The binder covers a long helical surface of the Spo0E like sporulation regulatory protein from Hydrogenispora ethanolica. Leucines and isoleucines line much of this surface, mixed with polar and charged side chains. The design is an 88-residue minibinder with three helices, the second of which runs along the target.

Target sequence: MDKKSLQSFLLYHILHSKLQETMSQIAEKNESTLKQQIAASRARLQCLWNLHGHTNPVVLAASIELDELLNRYHRQNKTQDLNLDSPD

Starting binder: DEEEEEEEELISMLSPKDRKTYKKFNKLLDKLKKLQDMENDLIQQLYYGNYKSDEEAEEKKKAIEKLEKRMDKIIEKIEAIMEDVASN

Structure prediction before any mutation:
């Protein structure tokens, strides 16, 4: 029925709009949290490097941790690269 | 705001059956947001060393894995609803 199809399109539009809003909110919160962790990890790495030197296992572990955070950040930004490029 | 006012008007046009689907969909989205917040909180606790033992840290890591699996299942349910609505 044409009416059933039109009602399905209406429902689909509402659900799709709500989903996009939710995913955007999740992405914004995750990015903010991740940026804070990256900044803290970088500061900690610099402190440990100054105290112990480049080859200390504690410094290596901190460097690996920062790399993991950066990789997670880049994966998230692949889904939002267009938004970041648009404002700038 | 305009988006909330437009959404309420469109929701009022839904059949009782479609309104039930909308409410079910919203509950899934709310749960997804809550699980994502819980995961981010646990990740921050591990990052800042907010635990008293290696056993507690391991429990938090396992909790993160369980949250990710639960979120994947919720996403599958969300996608199934979207696919069902798009097909009908």
């Amino acid at each position: 029925m044409d009416k059933k199809s039109l009602q399905s399109f209406l429902l689909y539009h509402i659900l799709h709009s709500k989903l996009q809003e939710t995913m955007s909110q999740i992405a914004e919160k995750n990015e903010s949290t991740l940026k804070q962790q990256i900044a803290a990890s970088r500061a900690r790495l610099q402190c440990l490097w100054n105290l112990h030197g480049h080859t200390n296992p504690v410094v290596l572990a901190a460097s690996i941790e920062l790399d993991e955070l950066l990789n997670r950040y880049h994966r998230q930004n692949k889904t939002q690269d267009l938004n970041l490029d648009s404002p700038d | 705001d305009e988006e909330e006012e437009e959404e309420e008007e469109l929701i009022s046009m839904l059949s009782p059956k479609d309104r039930k689907t909308y409410k079910k969909f919203n509950k899934l989205l709310d749960k997804l947001k809550k699980l994502q917040d819980m995961e981010n909180d646990l990740i921050q606790q591990l990052y800042y060393g907010n635990y008293k033992s290696d056993e507690e840290a391991e429990e938090k890591k396992k909790a993160i894995e369980k949250l990710e699996k639960r979120m994947d299942k919720i996403i599958e349910k969300i996608e199934a609803i979207m696919e069902d609505v798009a097909s009908n």

Every structure and effect on binding described here comes from computational prediction, with nothing measured. Each step mutates the baseline, meaning the best design so far.

## Step 1: positions 33, 43 and 47

The K33->T, I43->W, Y47->W variant is predicted to bind as well as the baseline. The binder's W47 keeps much of tyrosine's contact with the target, including A40, E65 and L69, but gives up hydrogen bonds to the backbone of Q37 and S41. Its W43 reaches target R72, while the short T33 draws away from target T22 and I26. Gains and losses may cancel, and the starting design remains the baseline.

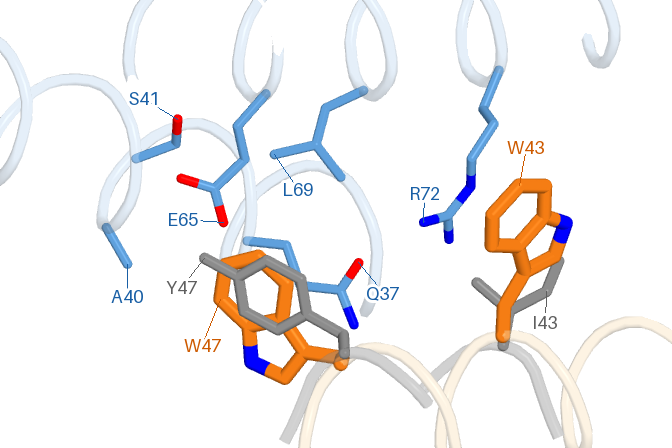
Y47->W and I43->W near target Q37, A40, E65, L69 and R72, with old side chains gray, new ones orange and target residues blue. Here and below, any dashes link polar atoms that lie close in one sampled model; only those that persist from model to model count as bonds in the text.

## Step 2: position 39

The binder carrying E39->K shows no change in predicted affinity. Neither side chain makes lasting contact with the target, which probably explains why reversing the charge matters so little. The mutation is not kept.

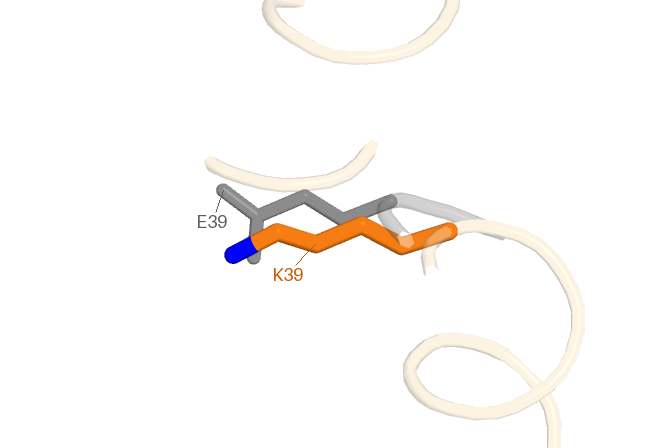
E39->K, with no target residue near enough to draw.

## Step 3: positions 14, 36 and 47

Together, L14->Y, Q36->L and Y47->H fall far below the baseline in the prediction. The binder's smaller H47 retains target Q37 but loses A40, S41, E65 and L69. Its Y14 leaves target L10 and I14, touching Q7 and L11, and neighbouring binder L10 loses its grip too. Binder L36 still meets target I26. Both ends of the interface loosen, so no single mutation can be blamed, and all are dropped.

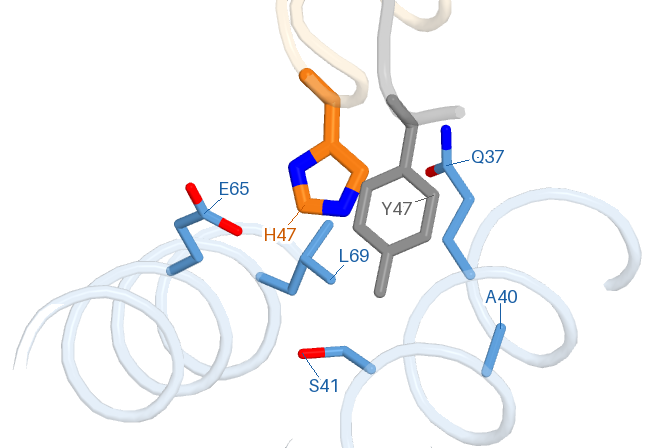
Y47->H beside target Q37, A40, S41, E65 and L69.

## Step 4: position 88

N88->Q leaves the binder's predicted potency unchanged. The binder's last residue goes from a backbone hydrogen bond with target S8 to a glancing contact. Chain ends are often mobile, so this bond may be worth little. The baseline stays.

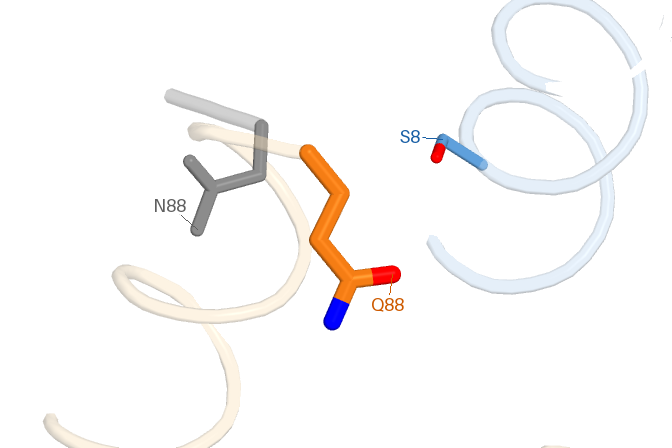
N88->Q next to target S8.

## Step 5: positions 22, 25 and 26

The Y22->F, F25->I, N26->Y variant is modelled as a worse binder than the baseline. The binder's F22 adds target L15 to its contact with I14, and Y26 settles against target K18. However, binder I25 reaches only target L15, where phenylalanine also covered L19. Poorer filling of this hydrophobic patch is a possible cause, though it is not isolated. The set is discarded.

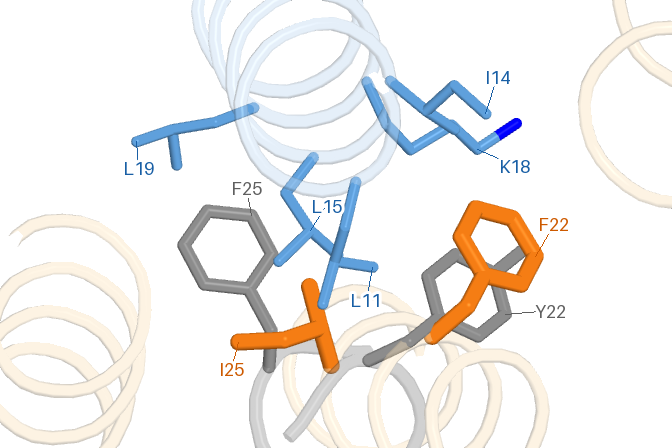
Y22->F and F25->I among target L11, I14, L15, K18 and L19.

## Step 6: positions 10, 21 and 25

With L10->W, T21->Y and F25->M, computed affinity is about that of the baseline. The binder's W10 still covers target L10 and I14, but its Y21 leaves target L11, its M25 misses target L19, and its L14 loses its contacts. The contacts do not explain the tie, but it shows that losing L19 at position 25 need not be costly. Nothing is carried forward.

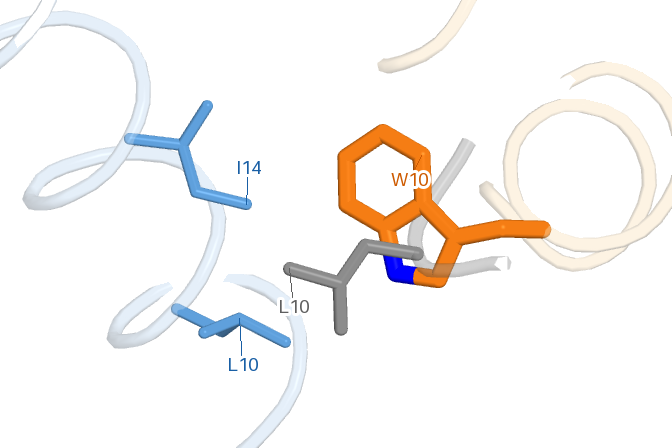
L10->W by target L10 and I14, with the old binder superimposed on the new pose.

## Step 7: positions 10, 33 and 82

The combination L10->F, K33->I and M82->Y is predicted to underperform the baseline. The binder's Y82 hydrogen bonds to target Y12 and H16 but gives up methionine's contact with L15. Its I33 keeps target T22 and loses I26. Its F10 adds target L11, while binder L14 disengages, as it also did in the tie of step 6. The cause is unclear, but new hydrogen bonds evidently do not guarantee a predicted gain. The set is dropped.

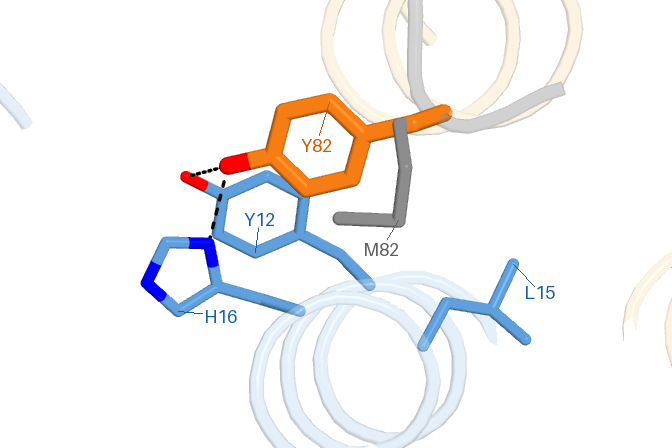
M82->Y against target Y12, L15 and H16.

## Step 8: positions 26, 37 and 40

N26->D, D37->E and N40->Q make the binder neither more nor less potent in the prediction. The binder's D26 forms a salt bridge with target K18, E37 preserves the one with K29, and Q40 extends its hydrogen bonding from target N30 to T33. Exposed polar pairs compete with water, which may be why they add little. The baseline is unchanged.

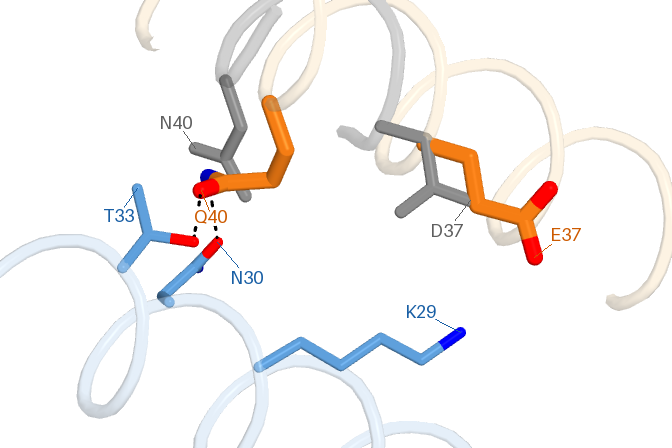
N40->Q and D37->E facing target K29, N30 and T33.

## Step 9: positions 18, 32 and 78

The D18->N, L32->M, I78->T variant is predicted to be a better binder than the baseline. The binder's N18 stays against target L11 and adds a hydrogen bond to Q7, which also bonds with the backbone at binder M13 and S15. Binder M32 keeps target I26, while T78 nearly lets go of target L19. The network around Q7 plausibly anchors the binder's loop, although the three mutations are not tested separately. This variant becomes the baseline.

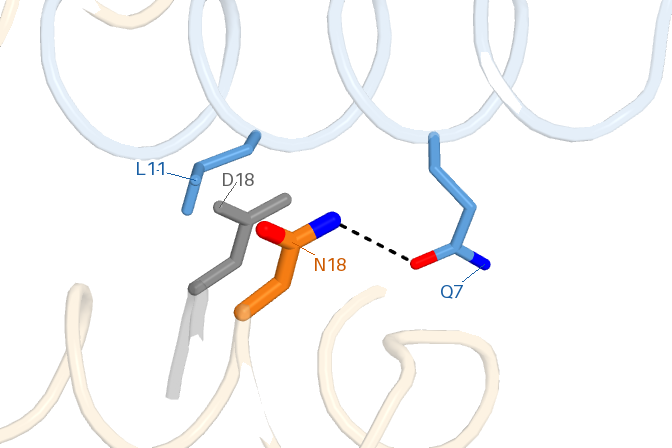
D18->N with target Q7 and L11.

## Step 10: positions 25, 47 and 86

The binder carrying F25->I, Y47->Q and A86->Q shows a loss of predicted affinity. Its Y47 lay against target Q37 and L69 and hydrogen bonded to E65 and the nearby backbone, whereas Q47 only grazes Q37 and L69. Binder I25 again misses target L19, and Q86 keeps target Y12. Removing two aromatic rings probably leaves the interface less well filled. The baseline stands.

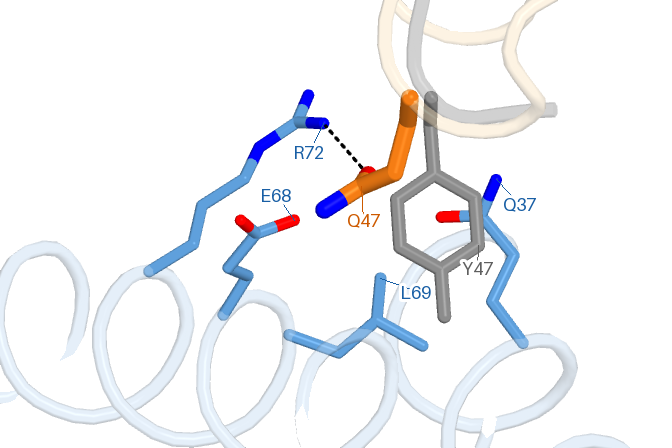
Y47->Q near target Q37, E68, L69 and R72, with the old binder superimposed on the new pose.

## Step 11: position 32

M32->P on its own ranks below the baseline in predicted binding. Methionine rested against target I26, which proline hardly reaches. Proline also lacks the backbone NH that a helix needs, so it may distort the binder's main contact helix. The loss of the distant bond between binder Y47 and target E65 fits that idea. M32 stays.

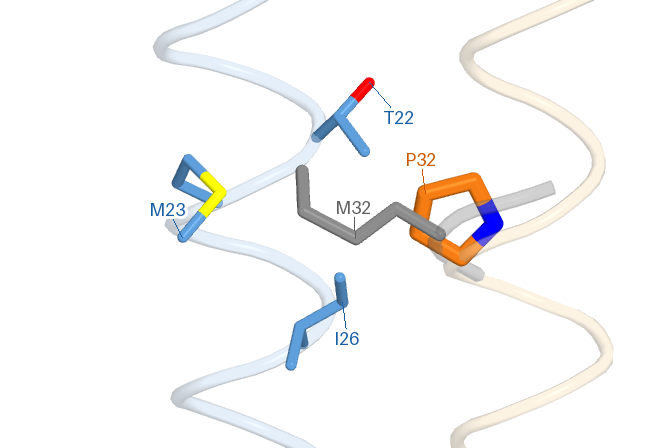
M32->P opposite target T22, M23 and I26.

## Step 12: positions 33, 44 and 47

K33->Y, Q44->S and Y47->F leave modelled potency about where it was. The binder's Y33 spreads over target T22, Q25 and I26, hydrogen bonding to the first two, while S44 withdraws from target T33 and Q37. Binder F47 loses tyrosine's hydrogen bonds but covers target Q37, A40, S41 and L69. Alongside the tryptophan variant, this suggests that a large ring matters more here than the hydroxyl. The set is not adopted.

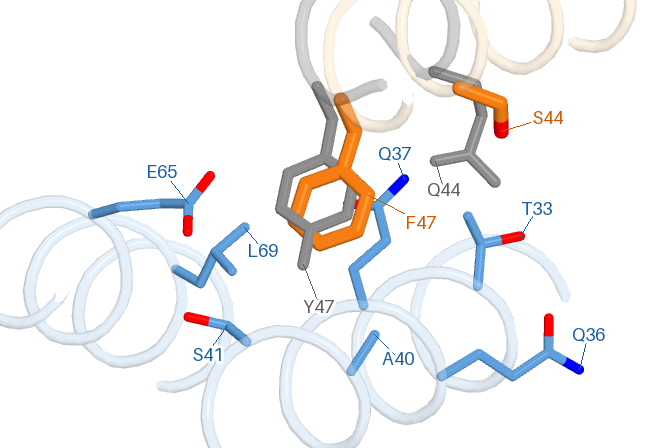
Y47->F and Q44->S near target T33, Q37, A40, S41 and L69.

## Step 13: positions 26, 32 and 36

The N26->S, M32->L, Q36->N variant is computed to bind better than the baseline. The mutated residues keep their partners: S26 skims target K18, the restored L32 meets target I26, and N36 touches I26 and hydrogen bonds to target N30. Farther away, binder I11 gains target I14, and binder S15 adds a hydrogen bond to target Q7. The helices may sit slightly differently, but the local contacts offer no clear explanation. All three mutations enter the baseline.

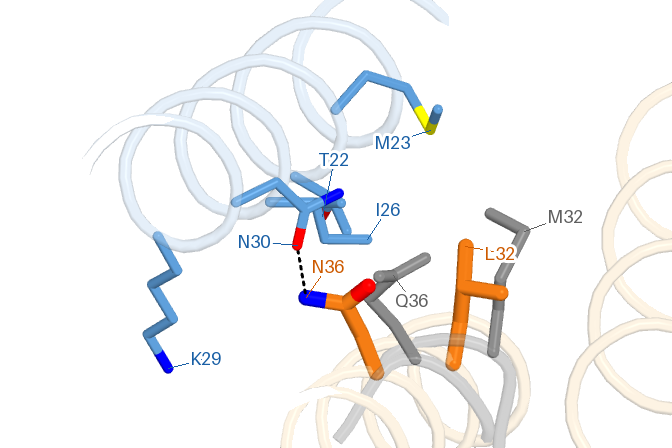
Q36->N and M32->L along target T22, M23, I26, K29 and N30.

## Step 14: position 44

Q44->L brings a gain in predicted affinity over the baseline. Glutamine touched target T33 and hydrogen bonded to Q36 and Q37, whereas leucine lies against T33 and Q36 without those bonds. Nearby, binder N40 gains a hydrogen bond to target T33, and binder I43 meets target Q37. Polar side chains have nonpolar carbons too, and leucine probably fits against these while favoring the helix. L44 joins the baseline.

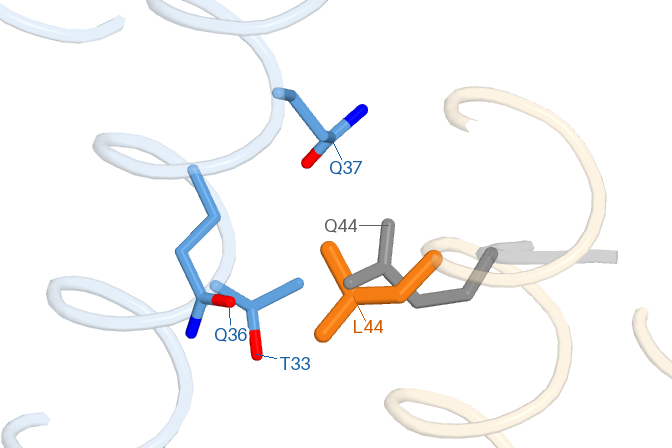
Q44->L beside target T33, Q36 and Q37.

## Step 15: position 44

L44->N is predicted to underperform the baseline. Asparagine hydrogen bonds to target Q37 but loses T33 and Q36, and the contacts just gained by binder N40 and I43 disappear. This single mutation supports the inference that a close nonpolar fit is worth more here than a hydrogen bond. L44 is retained.

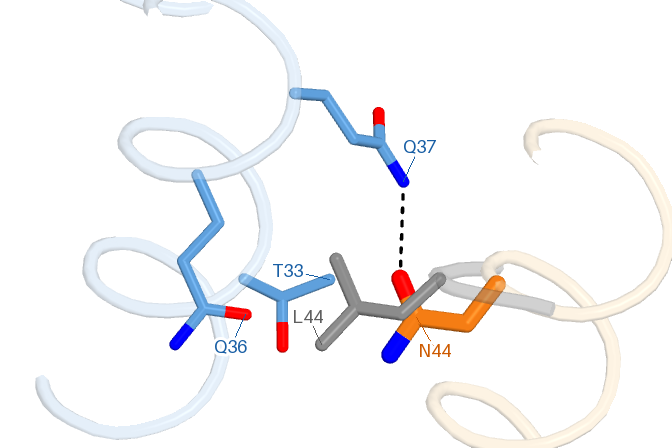
L44->N beside target T33, Q36 and Q37.

## Step 16: position 88

On the current baseline, N88->Q makes no difference to predicted potency. Both side chains merely brush target S8, consistent with a terminus that contributes little. N88 stays.

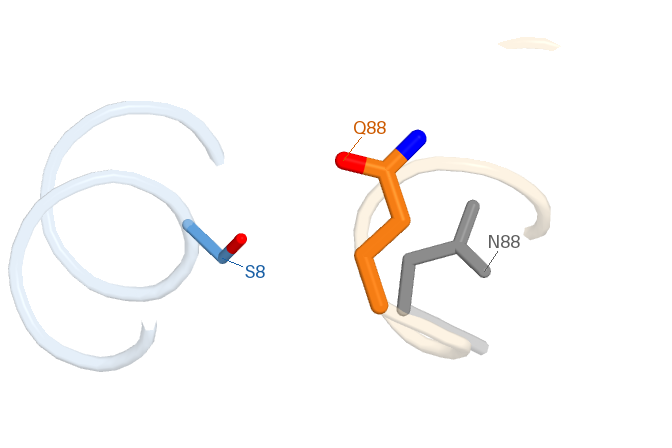
N88->Q close to target S8.

## Step 17: positions 10, 14 and 88

The L10->I, L14->T, N88->A variant is expected to bind as well as the baseline. The binder's I10 preserves contact with target L10 and I14, and A88 remains marginal. Binder T14 trades target L10, L11 and I14 for Q7, and the bonds from binder M13 and S15 to Q7 vanish. New contacts from binder E7 and Y22 may compensate, so the full Q7 network appears dispensable. The baseline is kept.

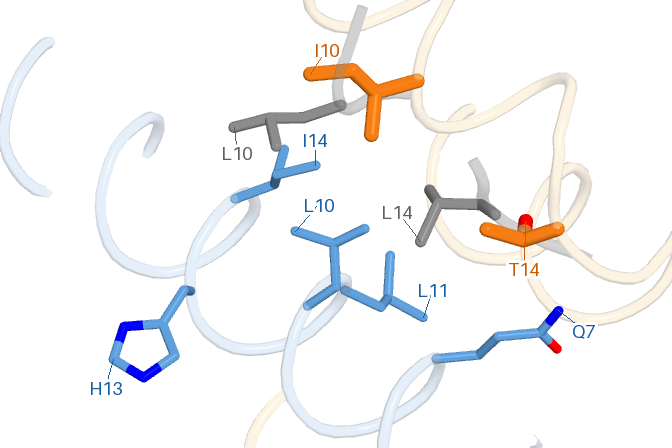
L14->T and L10->I near target Q7, L10, L11, H13 and I14.

## Step 18: positions 10, 25 and 44

The binder carrying L10->A, F25->L and L44->F shows a large loss of predicted affinity. Its A10 keeps target I14 but cannot reach target L10, and its L25 misses target L19. The bulky F44 shifts from target T33 and Q36 to Q37, and binder N40 and I43 lose their recent gains. Fit seems to suffer at three separate sites, whose shares cannot be separated. The set is discarded.

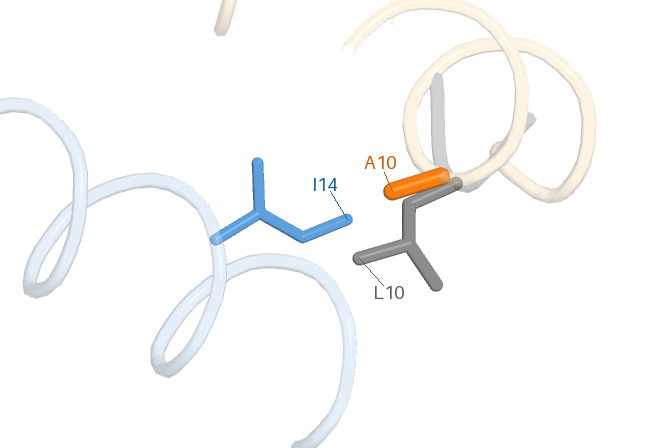
L10->A by target I14, with the old binder superimposed on the new pose.

## What this target wants from a binder

The best design is the baseline from step 14, carrying D18->N, N26->S, Q36->N, Q44->L and I78->T. It is predicted to bind far better than the start, with a confidently modelled interface.

Final binder: DEEEEEEEELISMLSPKNRKTYKKFSKLLDKLKKLNDMENDLILQLYYGNYKSDEEAEEKKKAIEKLEKRMDKIIEKTEAIMEDVASN

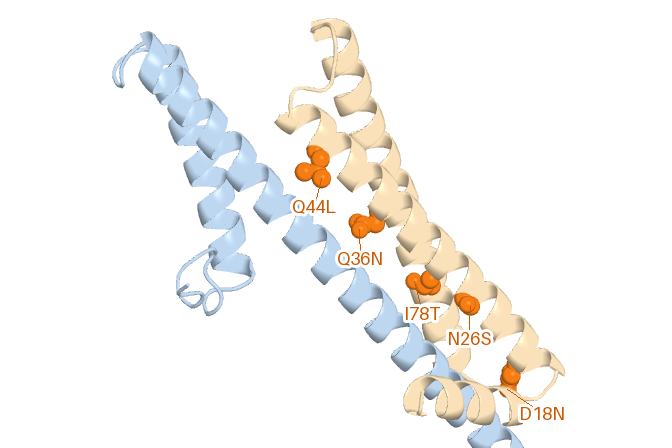
The final complex, with the target pale blue, the binder pale orange and side chains that differ from the start as orange spheres.

The predictions favor continuous hydrophobic cover of target L10, L11, I14, L15, L19 and I26. In the binder, this comes from a sizeable nonpolar residue at 10, rings at 22 and 25, L29, and leucine or methionine at 32, with M82 and V85 covering the area around target Y12. Farther along, they favor leucine at 44, the only gain traced to a single mutation, and a large aromatic at 47 against target Q37 and L69.

Polar binder residues suit the remaining sites: N18 by target Q7, N36 and N40 by N30, and acids at 7 and 37 opposite K18 and K29. Extra polar bonds do not reliably improve the predictions, and positions 39 and 88 tolerate the changes tried.

The predictions argue against proline at 32 and asparagine at 44. With less certainty, because these come in combinations, they also disfavor histidine or glutamine at 47, isoleucine or leucine at 25, alanine at 10 and phenylalanine at 44.